Substitutions in an antibody Fv against a STAS/SEC14 domain

The target was a STAS/SEC14 domain-containing protein from Hymenobacteraceae, possibly one domain of a longer chain. Its site was a mostly helical surface bordered by a strand and loops, mixing acidic side chains with lysines and hydrophobic patches.

Target sequence: MPKTELKKPNGDVFLIAERAPDNSYIHAQWIGIQTLDTVKQGGSLYIEMLEDQPCSRLLNNHKELIGPWDIAQDWIVQYWTPKVMELGLEYMGQVLASGIYGKMSFHQLHQHIGDKFQIKMFEEVAPALEWLLTVDSEKSHLTPTR

Starting Fv: VH: QVQLTESGPGLVAPSQSLSITCTVSGFSHTNKHGHWVRQPPGKGLEWLVVITVGGKTAYNSALKSRLSISKDNSKSQVFLKMNSLQTDDTAMYYCARGFLLSYWGQGTTLTVSS VL: DIELTQSPATLSVTPGDSVSLSCRASQSADWPLHWYQQKSHESPRLLIKYINTLMSGIPSRFSGSGSGTDFTLSINSVETEDFGMYFCQQGNGDPVTFGGGTKLEIK

Predicted complex (target, then binder):
């Protein structure tokens, strides 16, 4: 499964997106300082990936994200969220940024999108992925889906 | 091995309507954005309209009153209708699919002439 | 609405030359810019997405750059298969805008 890297004009990678080989989730890894422009590019790439092949689970990884990105809140709420819901996003495992401003930006976003699909926040990648891969099994325990 | 095929009338008289069908084969997942784009002879590309995965539409503002788009996912088809044709509507009409116009048909020529 | 102005309208070169094609937006773009190639008697194909990301199978002699209102498609050492039309594009379905195109032709 090929990784797609998006780069700033100076060549720095700001997003790595990769679909799991079995299509069980997509991993979006955000790196460094983000701007409205980089968020729109990365968010659009994810929309493109969902259109190409539906996938209900997103590992949204901000572990290496630096600084605030709240300038992008309106675009995420108004454009990105309806689009990805239309395309079948159901579960988002959110790995929070290490820095306080990146964390605050996500908490602000969550206030607006937290009831749109299932979101759970984590400090580390491993527990986020574990939850993401098992969350539907807990709900289907009482009424199995095939 | 995705293949898009446009089919349309070829030649029409002024003031008549155009109906073009885009048929898609070879997609594993057929529900994608559908675009129509035209190209007058010797000129550039002009985007006309999109229908989204969810069925929402957006139109080229200059042509909005004359255009409509629809789709039938069960037949893997996207339809373009354009009313009140004039000679300057003569062009190659392309179907393009995807959020980023990633897949293109070979186009179908429309000539509007009396 | 965004207008995309491409220059030059025609660029005549010899194979082996390196060239740059310009796309200028009328205002700072709200959406990423993409590049399409259209060879004679063929449909357009997506060449570069998100300003600088080459589509699979596109040779590394192609590159994209730019930000704000000014964007560039560069071809390092043009090959005979590269002649044709090049279009820039912004918007992802509400609306989609193409530039007027640059014709790359043999000198």

Binder residues carry H: or L: for the heavy or light chain, and target residues have no prefix. Numbering is sequential along each chain and follows no antibody scheme. All structures and outcomes were computed, and none was checked by experiment. Each trial modified the best design so far, called the reference, and was compared with it.

Trial 1 made the substitution L:Asp30Gly in CDR-L1, where the aspartate's backbone had hydrogen-bonded to Lys40. Predicted affinity increased, and the variant became the reference. The glycine only grazed Asp37 and Lys40, but L:Asn92 gained hydrogen bonds to Ser44 and Tyr79. Removing a negative charge near Asp37, or freeing the loop to settle, may have helped.

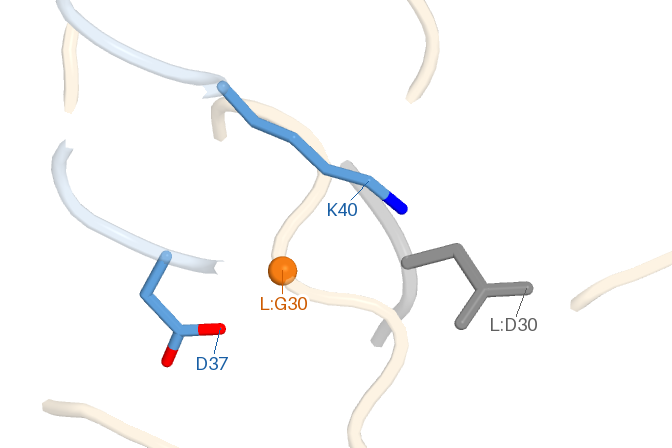
L:Asp30Gly beside Asp37 and Lys40, with the old side chain gray, the new residue orange and target residues blue. Each close-up shows one of several predicted models, with close polar atoms joined by dashes; the text follows the consensus of the predictions, so the two can differ.

Trial 2 combined H:Phe99Tyr with L:Ala29Gly. The CDR-H3 phenylalanine had rested against Ser44, Ile47 and Glu48 with its backbone bonded to Glu51, while the alanine's backbone bonded to Lys40. The pair was predicted to strengthen binding and was carried forward. Those contacts persisted, and the tyrosine added a hydrogen bond to Tyr79, which lost one with L:Asp94. The hydroxyl plausibly supplied a polar contact without disturbing ring packing, although neither substitution was tested alone.

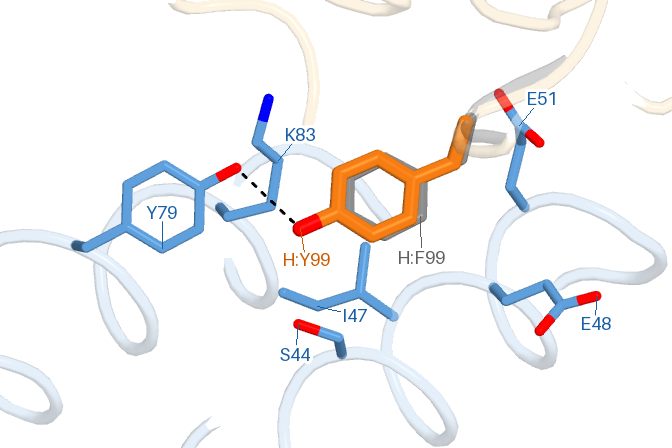
H:Phe99Tyr among Ser44, Ile47, Glu48, Glu51, Tyr79 and Lys83.

Trial 3 introduced H:Gly55Asp, at a glycine that skimmed Glu86, and H:Tyr99Trp, at the ring bonded to Tyr79. Together they were predicted to be neutral, so the reference stood. The aspartate found no lasting partner. Tryptophan preserved the packing but lacked the Tyr79 bond, and gains in CDR-L1 may have offset losses at H:Lys32 and L:Tyr50.

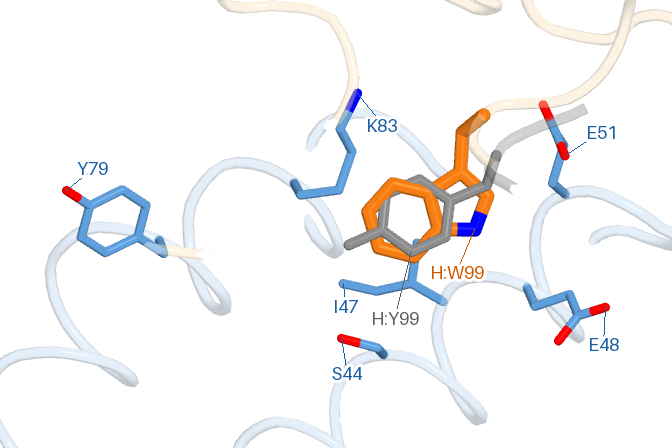
H:Tyr99Trp among Ser44, Ile47, Glu48, Glu51, Tyr79 and Lys83.

Trial 4 paired L:Gly30Arg, near Asp37 and Lys40, with L:Lys49Arg, at a framework lysine salt-bridged to Glu48. The variant ranked worse. L:Arg49 kept the bridge and lay against Glu48, and the L:Arg30 backbone bonded to Lys40, so the contacts did not explain the decline.

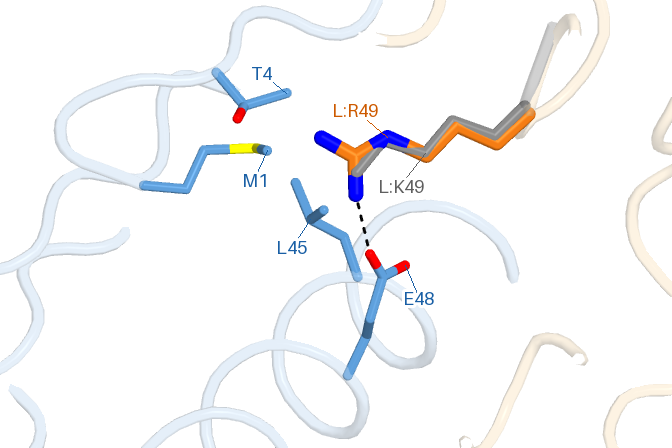
L:Lys49Arg with Met1, Thr4, Leu45 and Glu48.

Trial 5 tested H:Leu100Tyr and L:Gly29Leu. The leucine had leaned on Glu48, and the glycine's backbone had bonded to Lys40. Predicted affinity decreased sharply, and the complex could not be modelled reliably. Both substitutions added bulk, suggesting crowding at one or both positions.

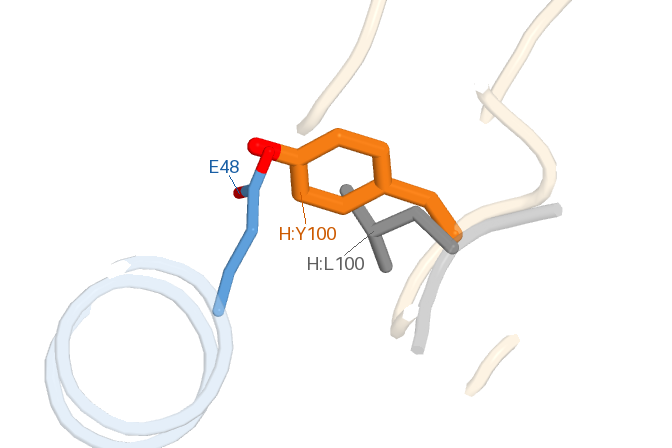
H:Leu100Tyr beside Glu48, with the variant laid onto the reference pose.

In trial 6, H:Asn31Asp replaced an asparagine in marginal contact with Glu51. Predicted affinity was essentially unchanged, and the substitution was not kept. The aspartate remained peripheral, which probably explained why its charge was tolerated, although H:Lys32 lost a bond to the Glu51 backbone.

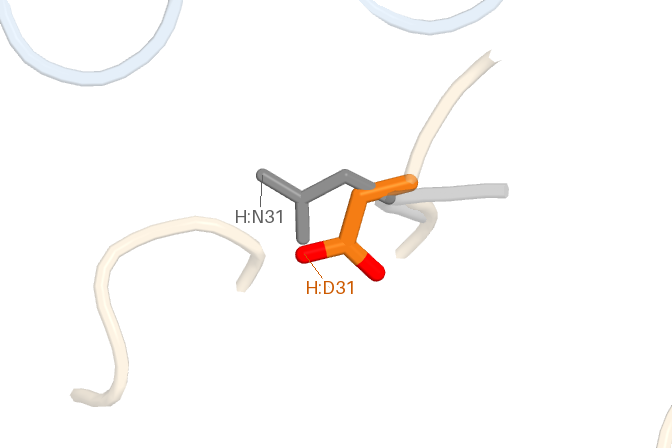
H:Asn31Asp, with no target residue near enough to be drawn.

Trial 7 made L:Gly91Gln at a CDR-L3 position with no stable target contact. It was predicted to be strongly deleterious. Glutamine made no stable contact either, but the Fv adopted a different pose. The loop may have needed glycine's small size or backbone freedom, a way in which a residue can shape an interface without touching the target.

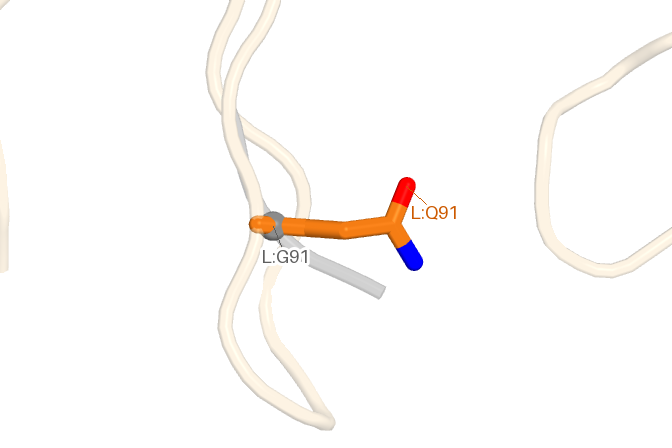
L:Gly91Gln, with the earlier binder laid onto the new pose and no target residue near enough to be drawn.

Trial 8 joined L:Gly30Asn, at the rim near Asp37 and Lys40, to L:Tyr50Pro. This CDR-L2 tyrosine had nestled against Leu6, Gln41, Ser44 and Leu45, hydrogen-bonding to Glu48 and to the backbones of Ser44 and Leu45. The pair ranked far worse and gave no dependable structure. Loss of the tyrosine's ring and hydroxyl seemed the likelier cause, though this trial could not separate the substitutions.

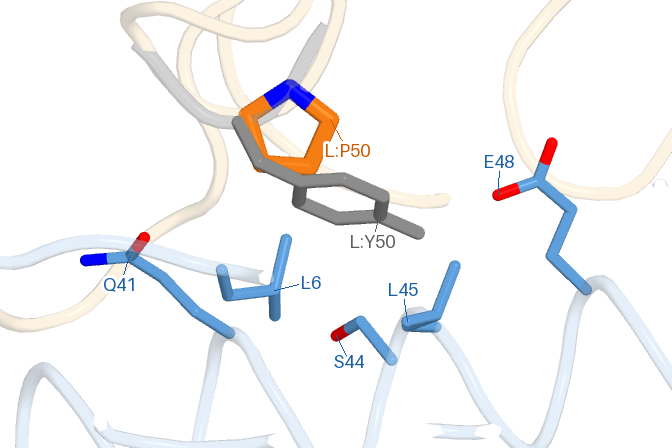
L:Tyr50Pro laid onto the reference pose, with Leu6, Gln41, Ser44, Leu45 and Glu48.

Trial 9 altered CDR-H2 through H:Gly54Val and H:Lys56Glu. The glycine's backbone had bonded to Glu86, which the lysine only brushed. Binding was predicted to weaken greatly, and the placement of the Fv became uncertain. A branched valine could have strained the loop, or the new glutamate could have repelled Glu86.

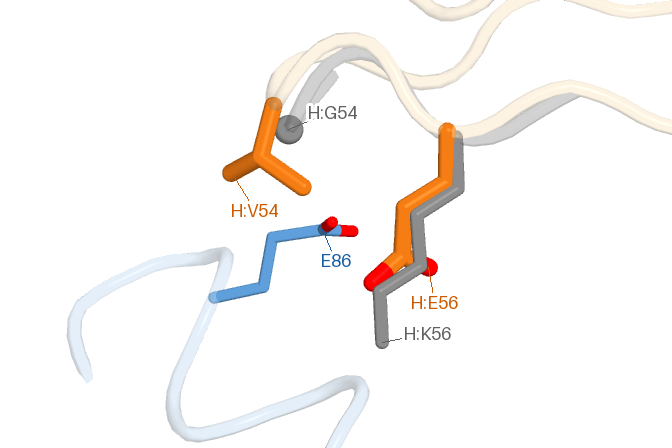
H:Gly54Val and H:Lys56Glu laid onto the reference pose, beside Glu86.

Trial 10 combined H:Thr52Asn, at a threonine hydrogen-bonded to Glu86, with L:Lys49Met, at the lysine paired with Glu48. A large decrease in predicted affinity followed. Asparagine maintained the Glu86 bond, whereas methionine touched Met1 and could form no salt bridge. H:Lys32 and H:His29 also lost contacts. Depriving Glu48 of its positive partner was a plausible cause, but was not tested alone.

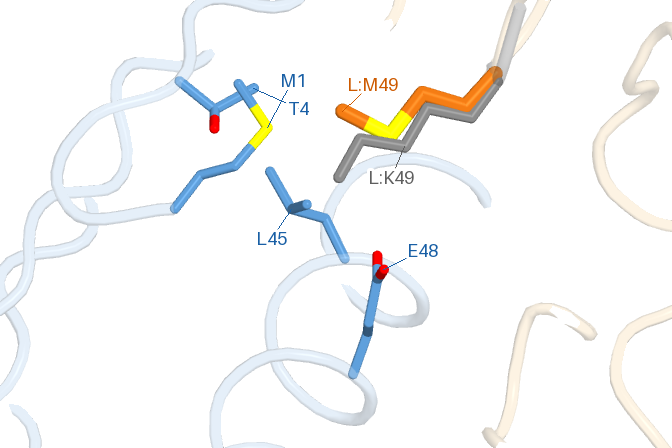
L:Lys49Met with Met1, Thr4, Leu45 and Glu48.

Trial 11 introduced H:His33Asp and L:Gly29Ala. The histidine had hydrogen-bonded to Glu51 and Lys83, and the glycine's backbone to Lys40. The combination was predicted to be deleterious. Aspartate formed a salt bridge with Lys83 but gave up Glu51 and sat near the like charge of Glu86. The alanine lacked the Lys40 bond, and H:Tyr99 lost its bond to Tyr79. Histidine, able to donate and accept hydrogen bonds, may have suited this patch of mixed charge better.

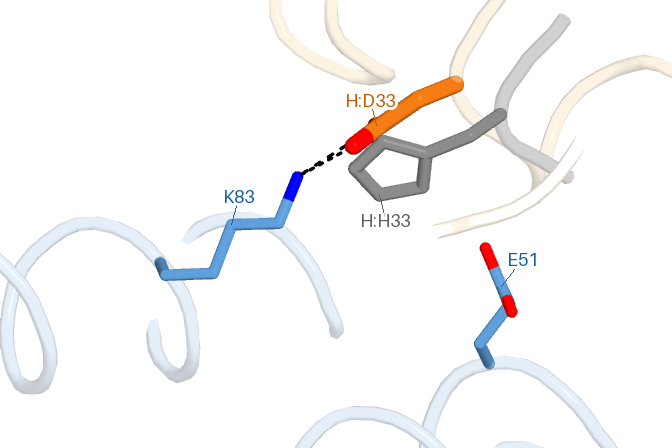
H:His33Asp with Glu51 and Lys83.

Trial 12 made L:Tyr50Thr alone, at the tyrosine lodged between Leu6 and the helix bearing Ser44 and Glu48. The variant ranked far worse, with no trustworthy binding geometry. Threonine retained a hydroxyl but was presumably too short to reach the same partners or fill the ring's space.

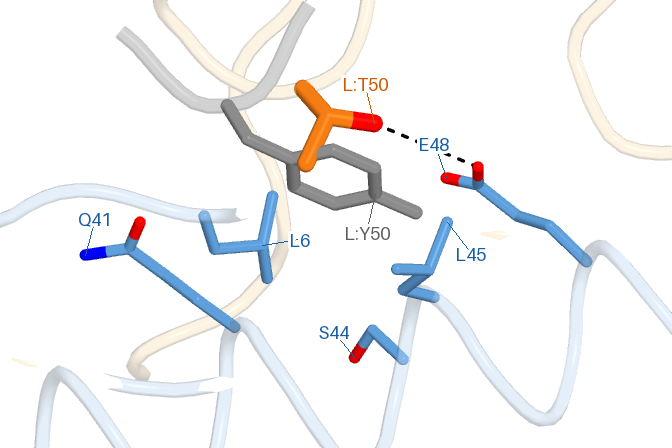
L:Tyr50Thr with Leu6, Gln41, Ser44, Leu45 and Glu48.

Trial 13 applied L:Tyr50Pro by itself to that same packed, hydrogen-bonded tyrosine. It was predicted to weaken binding severely, and no reliable pose emerged. This substitution was therefore sufficient for a decline like that in trial 8. Proline lacked both the aromatic ring and the hydroxyl, and may also have distorted the loop.

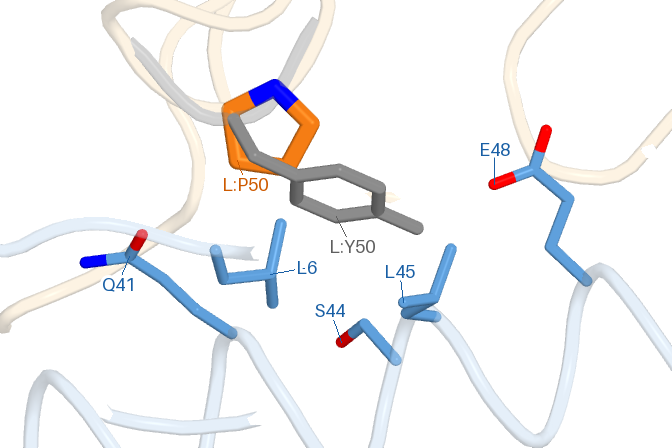
L:Tyr50Pro superimposed on the reference pose, among Leu6, Gln41, Ser44, Leu45 and Glu48.

Trial 14 paired H:Tyr99Lys, at the ring covering Ser44, Ile47 and Glu48, with H:Tyr103Met, at a residue that scarcely met Asp52. Predicted affinity decreased steeply, leaving the new contacts uncertain. Phenylalanine, tyrosine and tryptophan had all packed at H:99, so a flexible, charged chain was probably a poor replacement, although the methionine may have contributed.

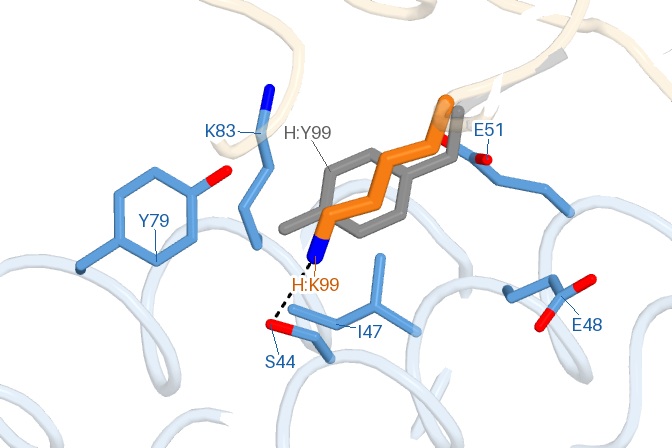
H:Tyr99Lys among Ser44, Ile47, Glu48, Glu51, Tyr79 and Lys83.

Trial 15 tested L:Tyr50Trp and L:Ile51Pro, replacing the tyrosine bonded to Ser44, Leu45 and Glu48 and a neighbor that lightly touched Gln41. The pair was predicted to be highly deleterious. Tryptophan still lay against Leu6, Ser44 and Leu45 but made none of the tyrosine's hydrogen bonds, and L:Asn52 lost its bond to the Lys7 backbone. Aromatic packing alone may have been insufficient, or proline may have reshaped the loop.

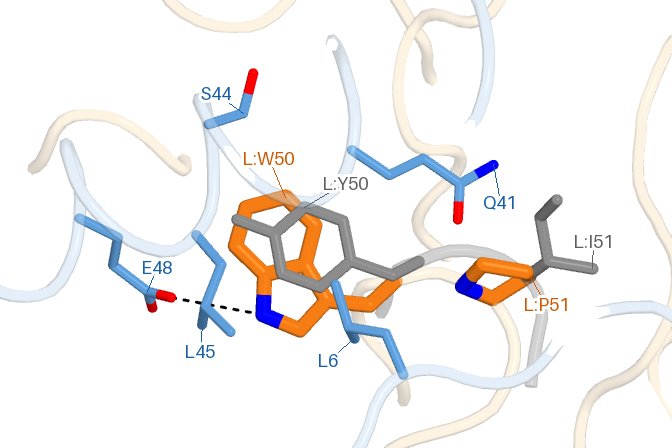
L:Tyr50Trp and L:Ile51Pro with Leu6, Gln41, Ser44, Leu45 and Glu48.

Trial 16 combined H:Gly55Asp, at the glycine skimming Glu86, with L:Pro95Val, at a CDR-L3 proline lacking persistent target contact. The variant ranked better and became the reference. Neither new residue steadily engaged the target. Instead, H:Lys56 gained a salt bridge to Glu86 as H:Gly54 lost its backbone bond there, and L:Ile51 settled against Gln41. The benefit appeared indirect, perhaps through loop adjustment. H:Gly55Asp had also been paired in trial 3, so neither substitution could be credited alone.

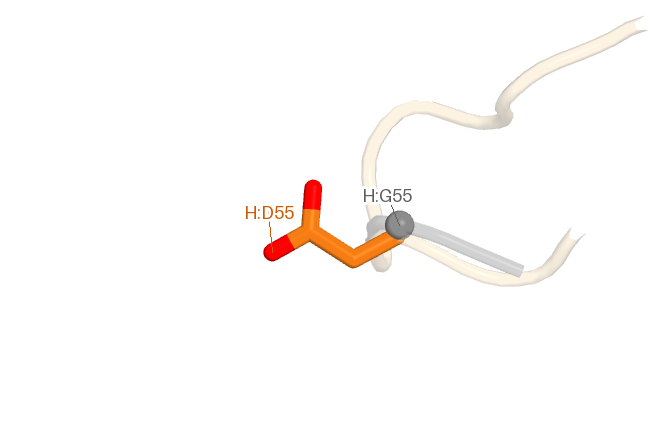
H:Gly55Asp, with no target residue near enough to be drawn.

The trial 16 design was the best overall. It carried H:Gly55Asp, H:Phe99Tyr, L:Ala29Gly, L:Asp30Gly and L:Pro95Val, ranked far better than the starting Fv, and had a confidently predicted interface.

Final Fv: VH: QVQLTESGPGLVAPSQSLSITCTVSGFSHTNKHGHWVRQPPGKGLEWLVVITVGDKTAYNSALKSRLSISKDNSKSQVFLKMNSLQTDDTAMYYCARGYLLSYWGQGTTLTVSS VL: DIELTQSPATLSVTPGDSVSLSCRASQSGGWPLHWYQQKSHESPRLLIKYINTLMSGIPSRFSGSGSGTDFTLSINSVETEDFGMYFCQQGNGDVVTFGGGTKLEIK

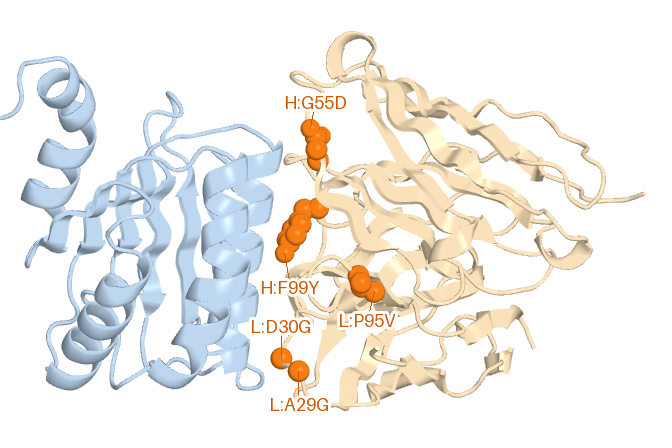
The final complex, with the target pale blue, the binder pale orange and side chains that differ from the start as orange spheres.

Against this target, the predictions favored two aromatic anchors on the helix bearing Ser44 and Glu48. L:50 was best served by tyrosine, which combined packing with hydrogen bonds, while H:99 accommodated several rings, with tyrosine also bonding to Tyr79. Around them, the favored design met Glu48 with L:Lys49 and H:Leu100, Glu86 with H:Lys56, and Glu51 and Lys83 with H:His33. L:Trp31, never varied, covered Trp75 and Tyr79. The predictions also favored glycine at L:91 and, less certainly, at L:29, L:30 and H:54. They argued most clearly against replacing L:Tyr50 or enlarging L:Gly91. On the weaker evidence of paired substitutions, they also disfavored losing the ring at H:99, removing the charge at L:49, adding bulk at H:100 or L:29, and placing acidic side chains at H:33 or H:56.